The target is an ABM domain-containing protein from Ilyonectria: MGIELPPIPEGEFIIIGTVYAKPEYLEEIKHLMRRSLQLAESEPGVLDLVVSYHPDEPTTFYAYERYTGREAYEKHTASKEFLEFSNCDFFARPPFIKVTQKI

The starting binder is a nanobody, numbered sequentially along its chain: QVQLQESGGGLVQPGGSLRLSCAASGDTSNIIFVGWYRQSPGKQRELVATIASDGYRIHVYSVKGRFTISRENAKNAWYLQMNSLKPEDTGVYYCHAPFIGRPPSWGQGTQVTVSS

The two are predicted to dock like this:
Amino acid sequence: MGIELPPIPEGEFIIIGTVYAKPEYLEEIKHLMRRSLQLAESEPGVLDLVVSYHPDEPTTFYAYERYTGREAYEKHTASKEFLEFSNCDFFARPPFIKVTQKI
Amino acid sequence: QVQLQESGGGLVQPGGSLRLSCAASGDTSNIIFVGWYRQSPGKQRELVATIASDGYRIHVYSVKGRFTISRENAKNAWYLQMNSLKPEDTGVYYCHAPFIGRPPSWGQGTQVTVSS
Repeated sequence: MGIELPPIPEGEFIIIGTVYAKPEYLEEIKHLMRRSLQLAESEPGVLDLVVSYHPDEPTTFYAYERYTGREAYEKHTASKEFLEFSNCDFFARPPFIKVTQKI
Repeated sequence: QVQLQESGGGLVQPGGSLRLSCAASGDTSNIIFVGWYRQSPGKQRELVATIASDGYRIHVYSVKGRFTISRENAKNAWYLQMNSLKPEDTGVYYCHAPFIGRPPSWGQGTQVTVSS
């Protein structure tokens, strides 16, 4: 099950996302997400990448991702780290993704 | 296709040690994780420890400091060193590689029994 993405606007944009983990692979999917977070620290086009969760809902993760533009997003999502995450079989259901713009 | 074979289980006294081995046959190039999971009587299978292809090790809290997962790259083998064993560690231990885009498959496992 891969992640399908909506159309991307021109210029800076924000992705608001939700990741639903299979409980039996929770630690594995968390590691894959951490690898993508670590990669983003070296990508100047990734302005923010934060993943958080509520302790009472430990298999649901919320992502805030801010990119300088389409090129930055395409570079991040073509990475080995992202592809291993996006193509893994650890999702309980498809991720929810909303592309937004800063007001 | 990859096949994983567990070995090394047995009967030990509390405080004892065991080393479990997992040998892979077939093409291991697409393995991202290999982990040890255990199933105690009356309970569901749970993660014990897993190691990612980048070398990062994850141990669940209940075994931290007592168990160590490792990989020997030259042998396509993974190990679980289990020290300071407790009766609560009793169960069937499985070596498992959750593959991207594959349903999980499980072997027969290896029995670990910790009893005085």

All structures and outcomes here are computed predictions, not laboratory measurements.

Trial 1 places T50->R/D54->N on the binder: predicted binding is far down against the starting design, which remains the reference. In CDR2, T50 rests against target E28, while D54 hydrogen-bonds to target H31 and forms a salt bridge with R35. Asparagine lacks the charge for that bridge, a plausible cost, but the variant cannot be docked reliably.

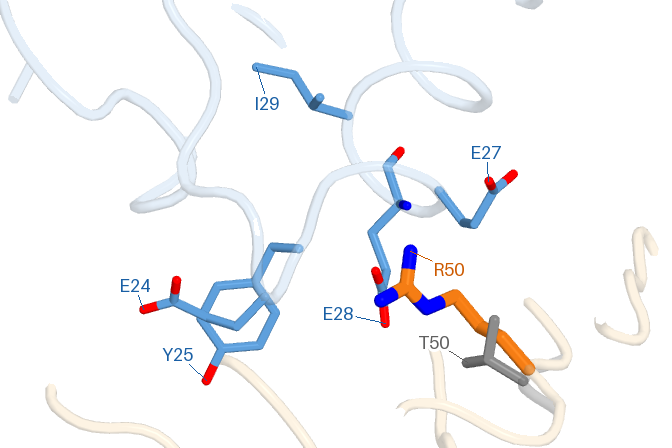
T50->R overlaid on the reference pose, with the old side chain gray, the new one orange and target E24, Y25, E27, E28 and I29 blue. In every panel, a dashed line is a polar contact in that particular model; only those that persist from model to model count as bonds in the text.

In trial 2, the model suggests that I100->V/R102->I leaves affinity about where it was. In CDR3, the shorter valine keeps I100's contact with target N87 but loses C88. Binder R102 only grazes target D89, and isoleucine finds no lasting partner. These contacts appear dispensable, and neither substitution is kept.

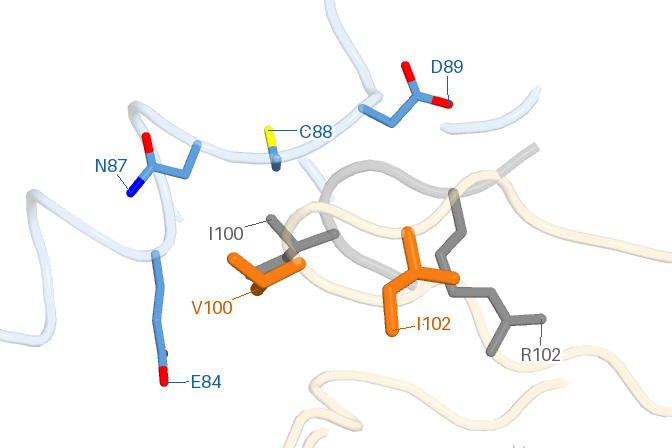
I100->V/R102->I with target E84, N87, C88 and D89.

Scoring I32->M/F33->L in trial 3 suggests much poorer binding. In CDR1, I32 touches target E84, and F33 sits among target E28, H31, L32 and F90. The variant's placement is uncertain, but leucine may fill this site less well than a phenyl ring.

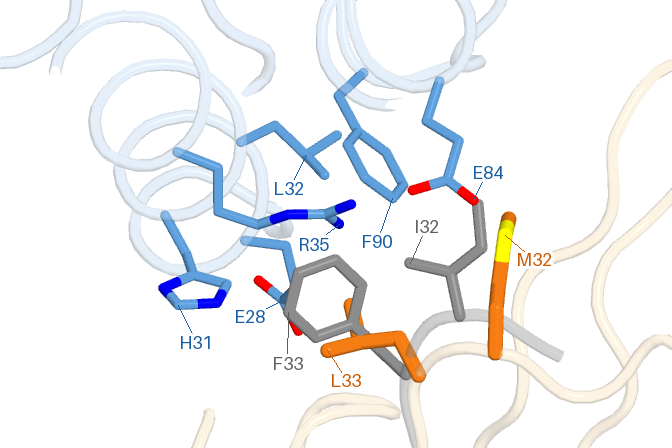
I32->M/F33->L overlaid on the reference pose, with target E28, H31, L32, R35, E84 and F90.

After F33->Y/Y56->T in trial 4, predicted binding deteriorates sharply, and no dependable complex emerges. Tyrosine brings a hydroxyl into F33's partly nonpolar site, while threonine removes the CDR2 ring lying against target H31. Either could be responsible.

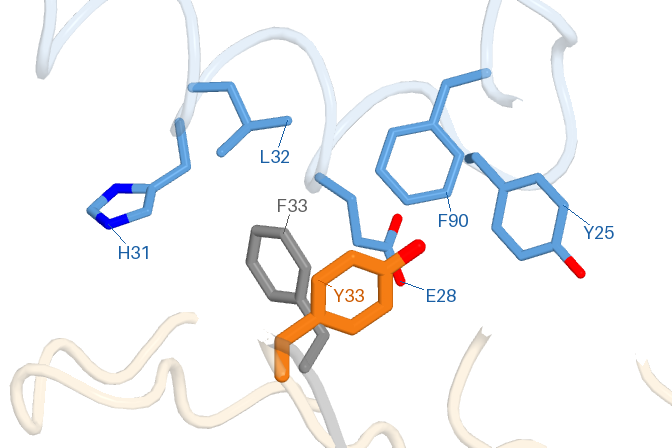
F33->Y overlaid on the reference pose, with target Y25, E28, H31, L32 and F90.

In trial 5, P98->L/P103->S is predicted to be strongly beneficial, and the variant becomes the reference. In CDR3, L98 keeps proline's contacts with target Y25 and F90 and adds E28; position 103 has no persistent contact before or after. Binder I32 gains target L32 and C88, framework Y37 gains a hydrogen bond to the target E24 backbone, and binder I100 leaves target N87 and C88. Removing prolines may let the loop and its neighbours settle differently.

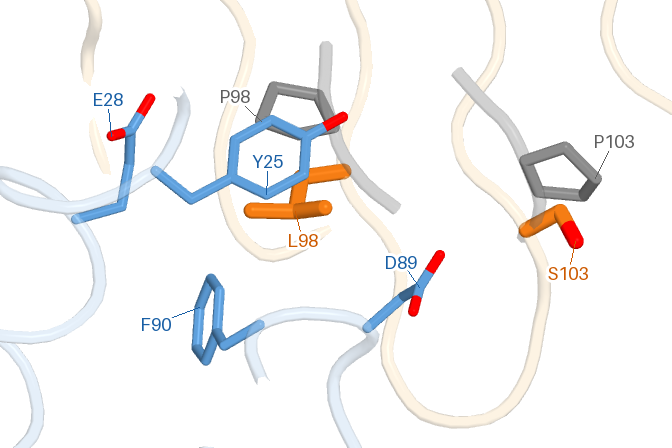
P98->L/P103->S with target Y25, E28, D89 and F90.

Trial 6 tests T50->I/D54->S; computed affinity falls far below the reference, with no reliable binding mode. Isoleucine removes the hydroxyl near target E28, and serine lacks the charge that pairs with target R35. Either loss of polarity could matter on this charged surface.

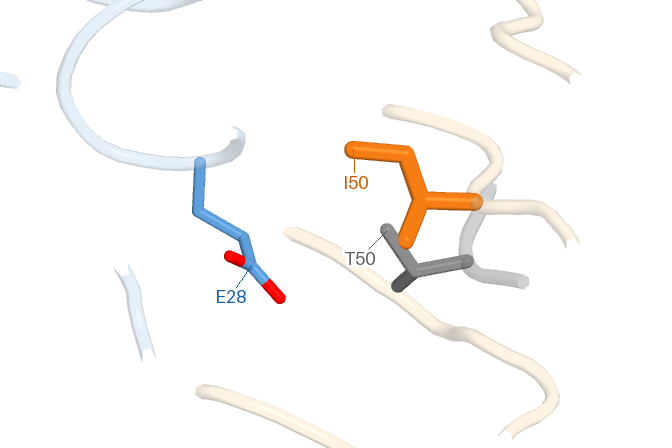
T50->I with target E28.

Trial 7 puts I32->F/F99->Y on the binder: predicted binding is far down. F32 keeps target L32 but trades E84 and C88 for F90, while CDR3 position 99 shifts from brushing target N87, C88 and D89 to brushing F90. Binder F33 loses target L32, binder D54 its bridge to R35, and binder H96 its hydrogen bond to target Y25. The added bulk may dislodge the surrounding interface.

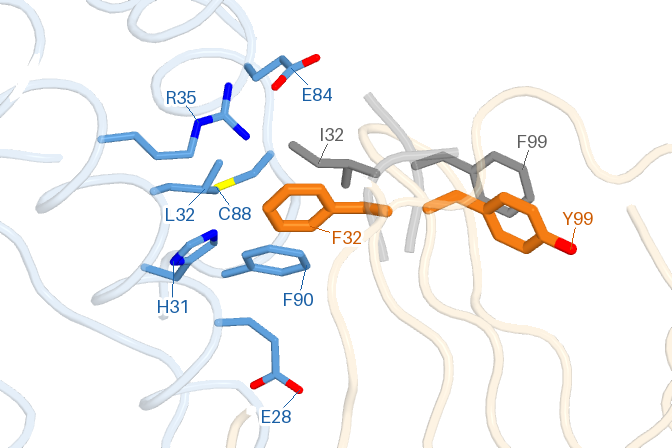
I32->F/F99->Y with target E28, H31, L32, R35, E84, C88 and F90.

In trial 8, the model suggests that T50->M/D54->W leaves affinity much lower than before. Small polar side chains facing target E28, H31 and R35 give way to large, mostly nonpolar ones. The complex is unresolved, so crowding and loss of the salt bridge remain inferences.

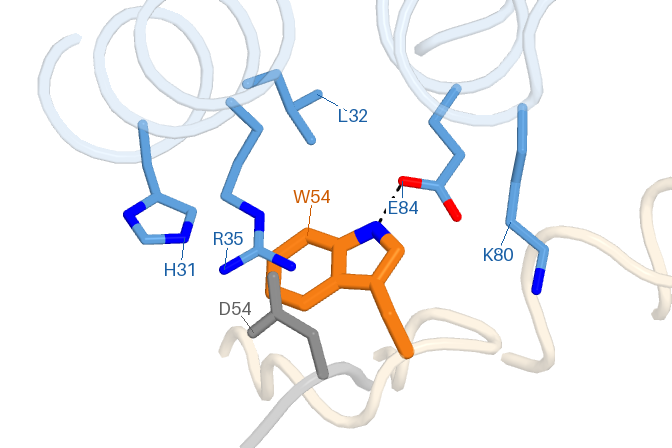
D54->W with target H31, L32, R35, K80 and E84.

Scoring I32->R/I100->M in trial 9 suggests much poorer binding, without a trustworthy pose. Both binder isoleucines touch target E84, which arginine could in principle pair with. However, I32 also meets target L32 and C88, nonpolar neighbours that probably disfavor a charge.

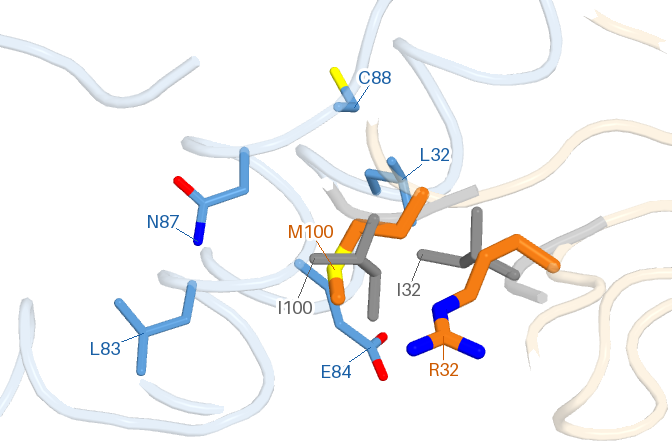
I32->R/I100->M with target L32, L83, E84, N87 and C88.

After T28->I in trial 10, modelled binding deteriorates. Neither side chain at this CDR1 position consistently reaches the target, so contacts do not explain the decline.

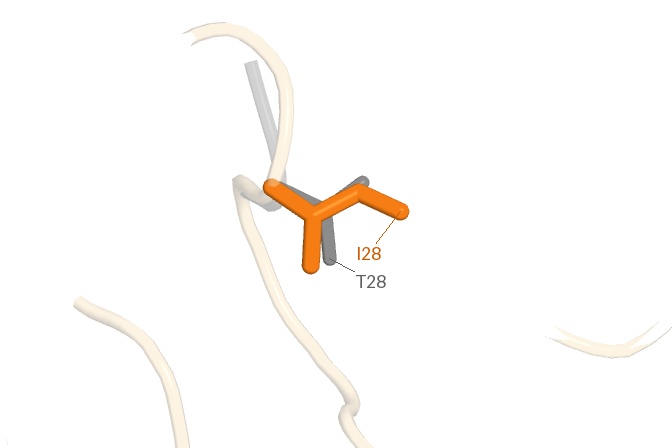
T28->I, with no target residue near enough to draw.

In trial 11, L98->Y/F99->L is predicted to be strongly detrimental, and the binder's placement becomes uncertain. Tyrosine may be too large for L98's space against target Y25, E28 and F90. Binder F99 only skims target N87, C88 and D89, though it could help shape CDR3.

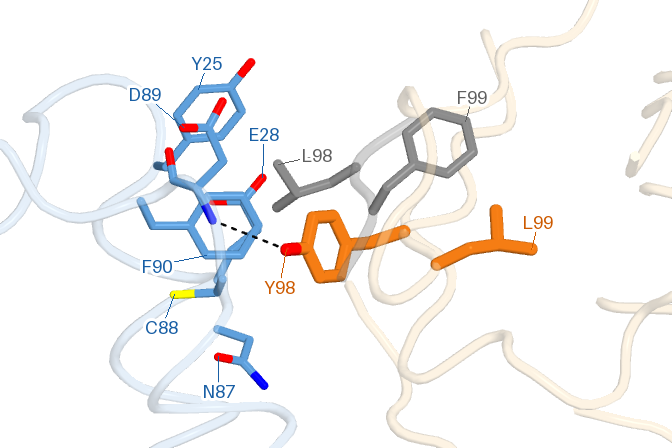
L98->Y/F99->L with target Y25, E28, N87, C88, D89 and F90.

Trial 12 tests L98->I/I100->M; computed affinity roughly matches the reference, which is retained. I98 adds target C88 to leucine's contacts with Y25, E28 and F90, and M100 reaches target L83 as well as E84. The wider contact brings no evident gain.

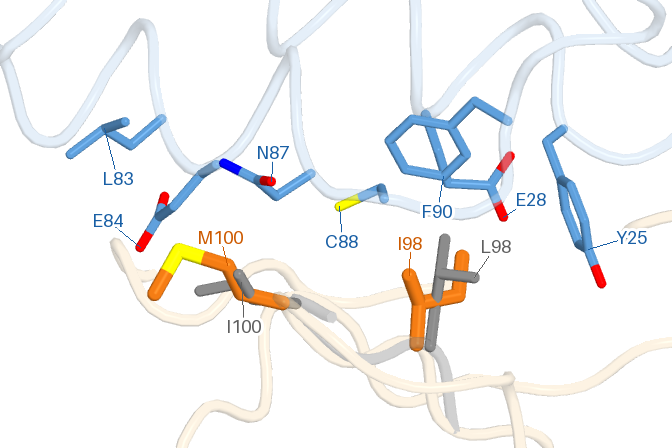
L98->I/I100->M with target Y25, E28, L83, E84, N87, C88 and F90.

Trial 13 places D54->S/I58->Y on the binder: predicted binding is far down, with no credible docking. Serine again removes the charge facing target R35, while tyrosine enlarges the CDR2 side chain against target E27. The recurring decline implicates D54, although it is not changed alone.

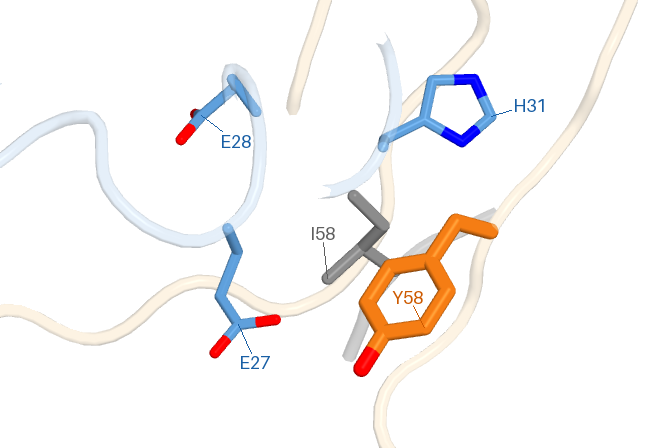
I58->Y with target E27, E28 and H31.

In trial 14, the model suggests that F33->V/T50->H leaves affinity much lower. Valine probably cannot span target E28, H31 and L32 as F33 does, and histidine may crowd E28 where threonine fits. No reliable structure is available to separate these effects.

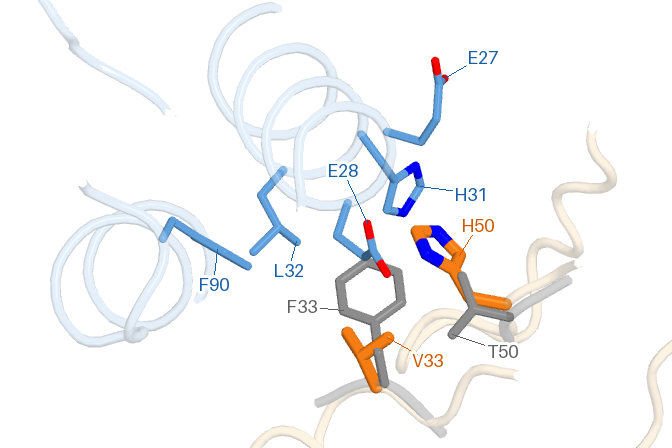
F33->V/T50->H overlaid on the reference pose, with target E27, E28, H31, L32 and F90.

Scoring L98->P/I100->V in trial 15 suggests poorer binding. Proline keeps target Y25 and F90 but loses E28, and valine gives up I100's contact with target E84. The contacts that binder I32 and Y37 gained in trial 5 disappear although S103 remains, which points to position 98 as a source of that earlier improvement.

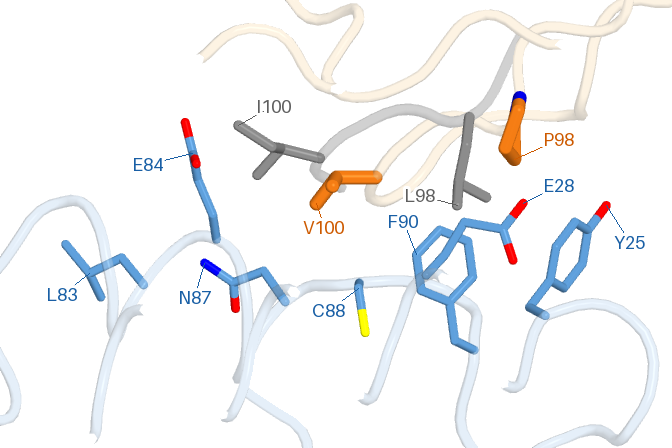
L98->P/I100->V with target Y25, E28, L83, E84, N87, C88 and F90.

After I32->L in trial 16, predicted binding improves, and the variant becomes the reference. The binder's leucine meets target L32, E84 and C88, just as isoleucine does. The unchanged partners do not explain the gain, though branching farther from the backbone may give a better fit.

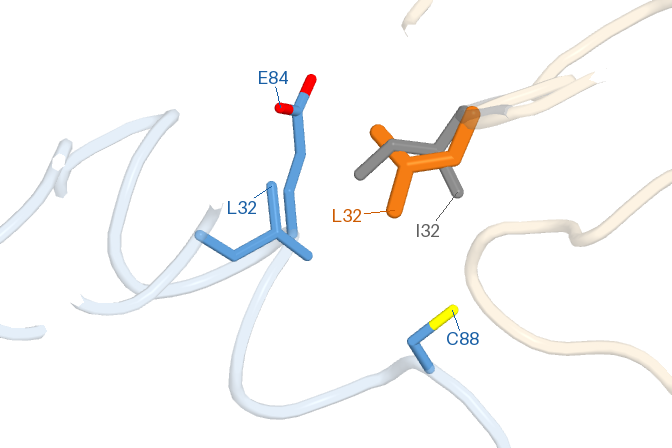
Binder I32->L with target L32, E84 and C88.

In trial 17, L98->A/I100->M is predicted to be beneficial, and both substitutions are kept. In the reference, L98 touches target Y25, E28 and C88; alanine touches only F90. M100 adds target N87 to E84, binder F33 gains target F90, and binder Y37 loses its packing against target E24. Since methionine gives no net gain alongside I98 in trial 12, alanine may help by making room, though binder position 32 also differs. Freedom from proline thus seems more important than bulk at position 98.

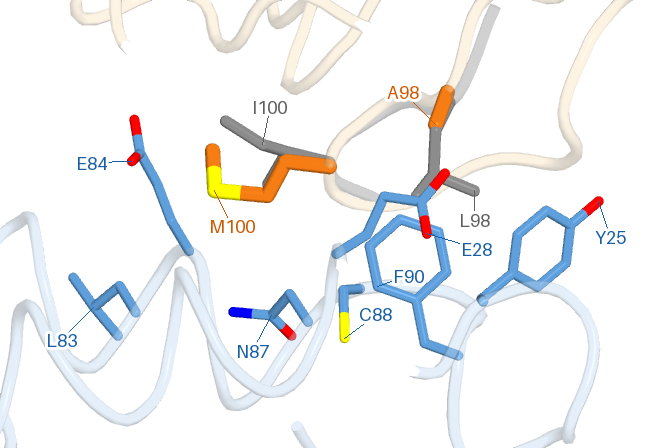
L98->A/I100->M with target Y25, E28, L83, E84, N87, C88 and F90.

The best design carries I32->L/P98->A/I100->M/P103->S, has a confidently modelled interface and is predicted to bind far better than the start: QVQLQESGGGLVQPGGSLRLSCAASGDTSNILFVGWYRQSPGKQRELVATIASDGYRIHVYSVKGRFTISRENAKNAWYLQMNSLKPEDTGVYYCHAAFMGRSPSWGQGTQVTVSS

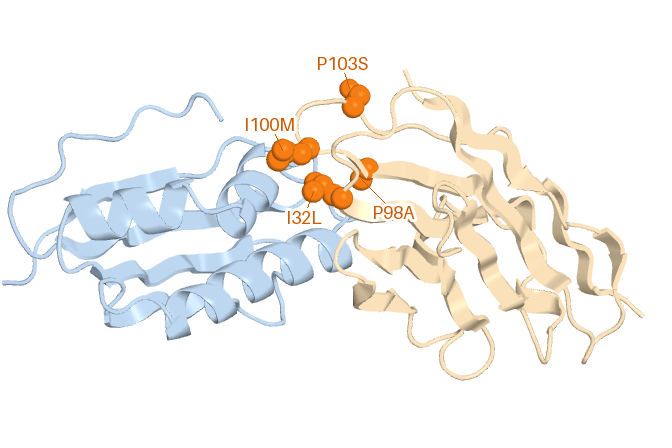
The final complex, with the target pale blue, the binder pale orange and side chains that differ from the start as orange spheres.

Against this target, the predictions favor keeping binder F33 among target E28, H31, L32 and F90, a small T50 beside target E28, and an acidic D54 facing target H31 and R35. Every variant altering these fares much worse, though always with a second substitution. Around them, binder Y37 hydrogen-bonds to target E24 and E28, and binder H96 to target Y25. Binder Y56 covers target H31, binder L47 and I58 flank target E27, and the backbone of binder G101 pairs with that of target N87.

The favored changes are leucine at binder position 32, against target E84 and C88, and alanine at 98, against target F90, combined with methionine at 100, along target E84 and N87. The predictions argue against isoleucine at binder position 28 and, on evidence from paired substitutions, against proline or tyrosine at 98, phenylalanine or arginine at 32, larger side chains at 50 and loss of the negative charge at 54.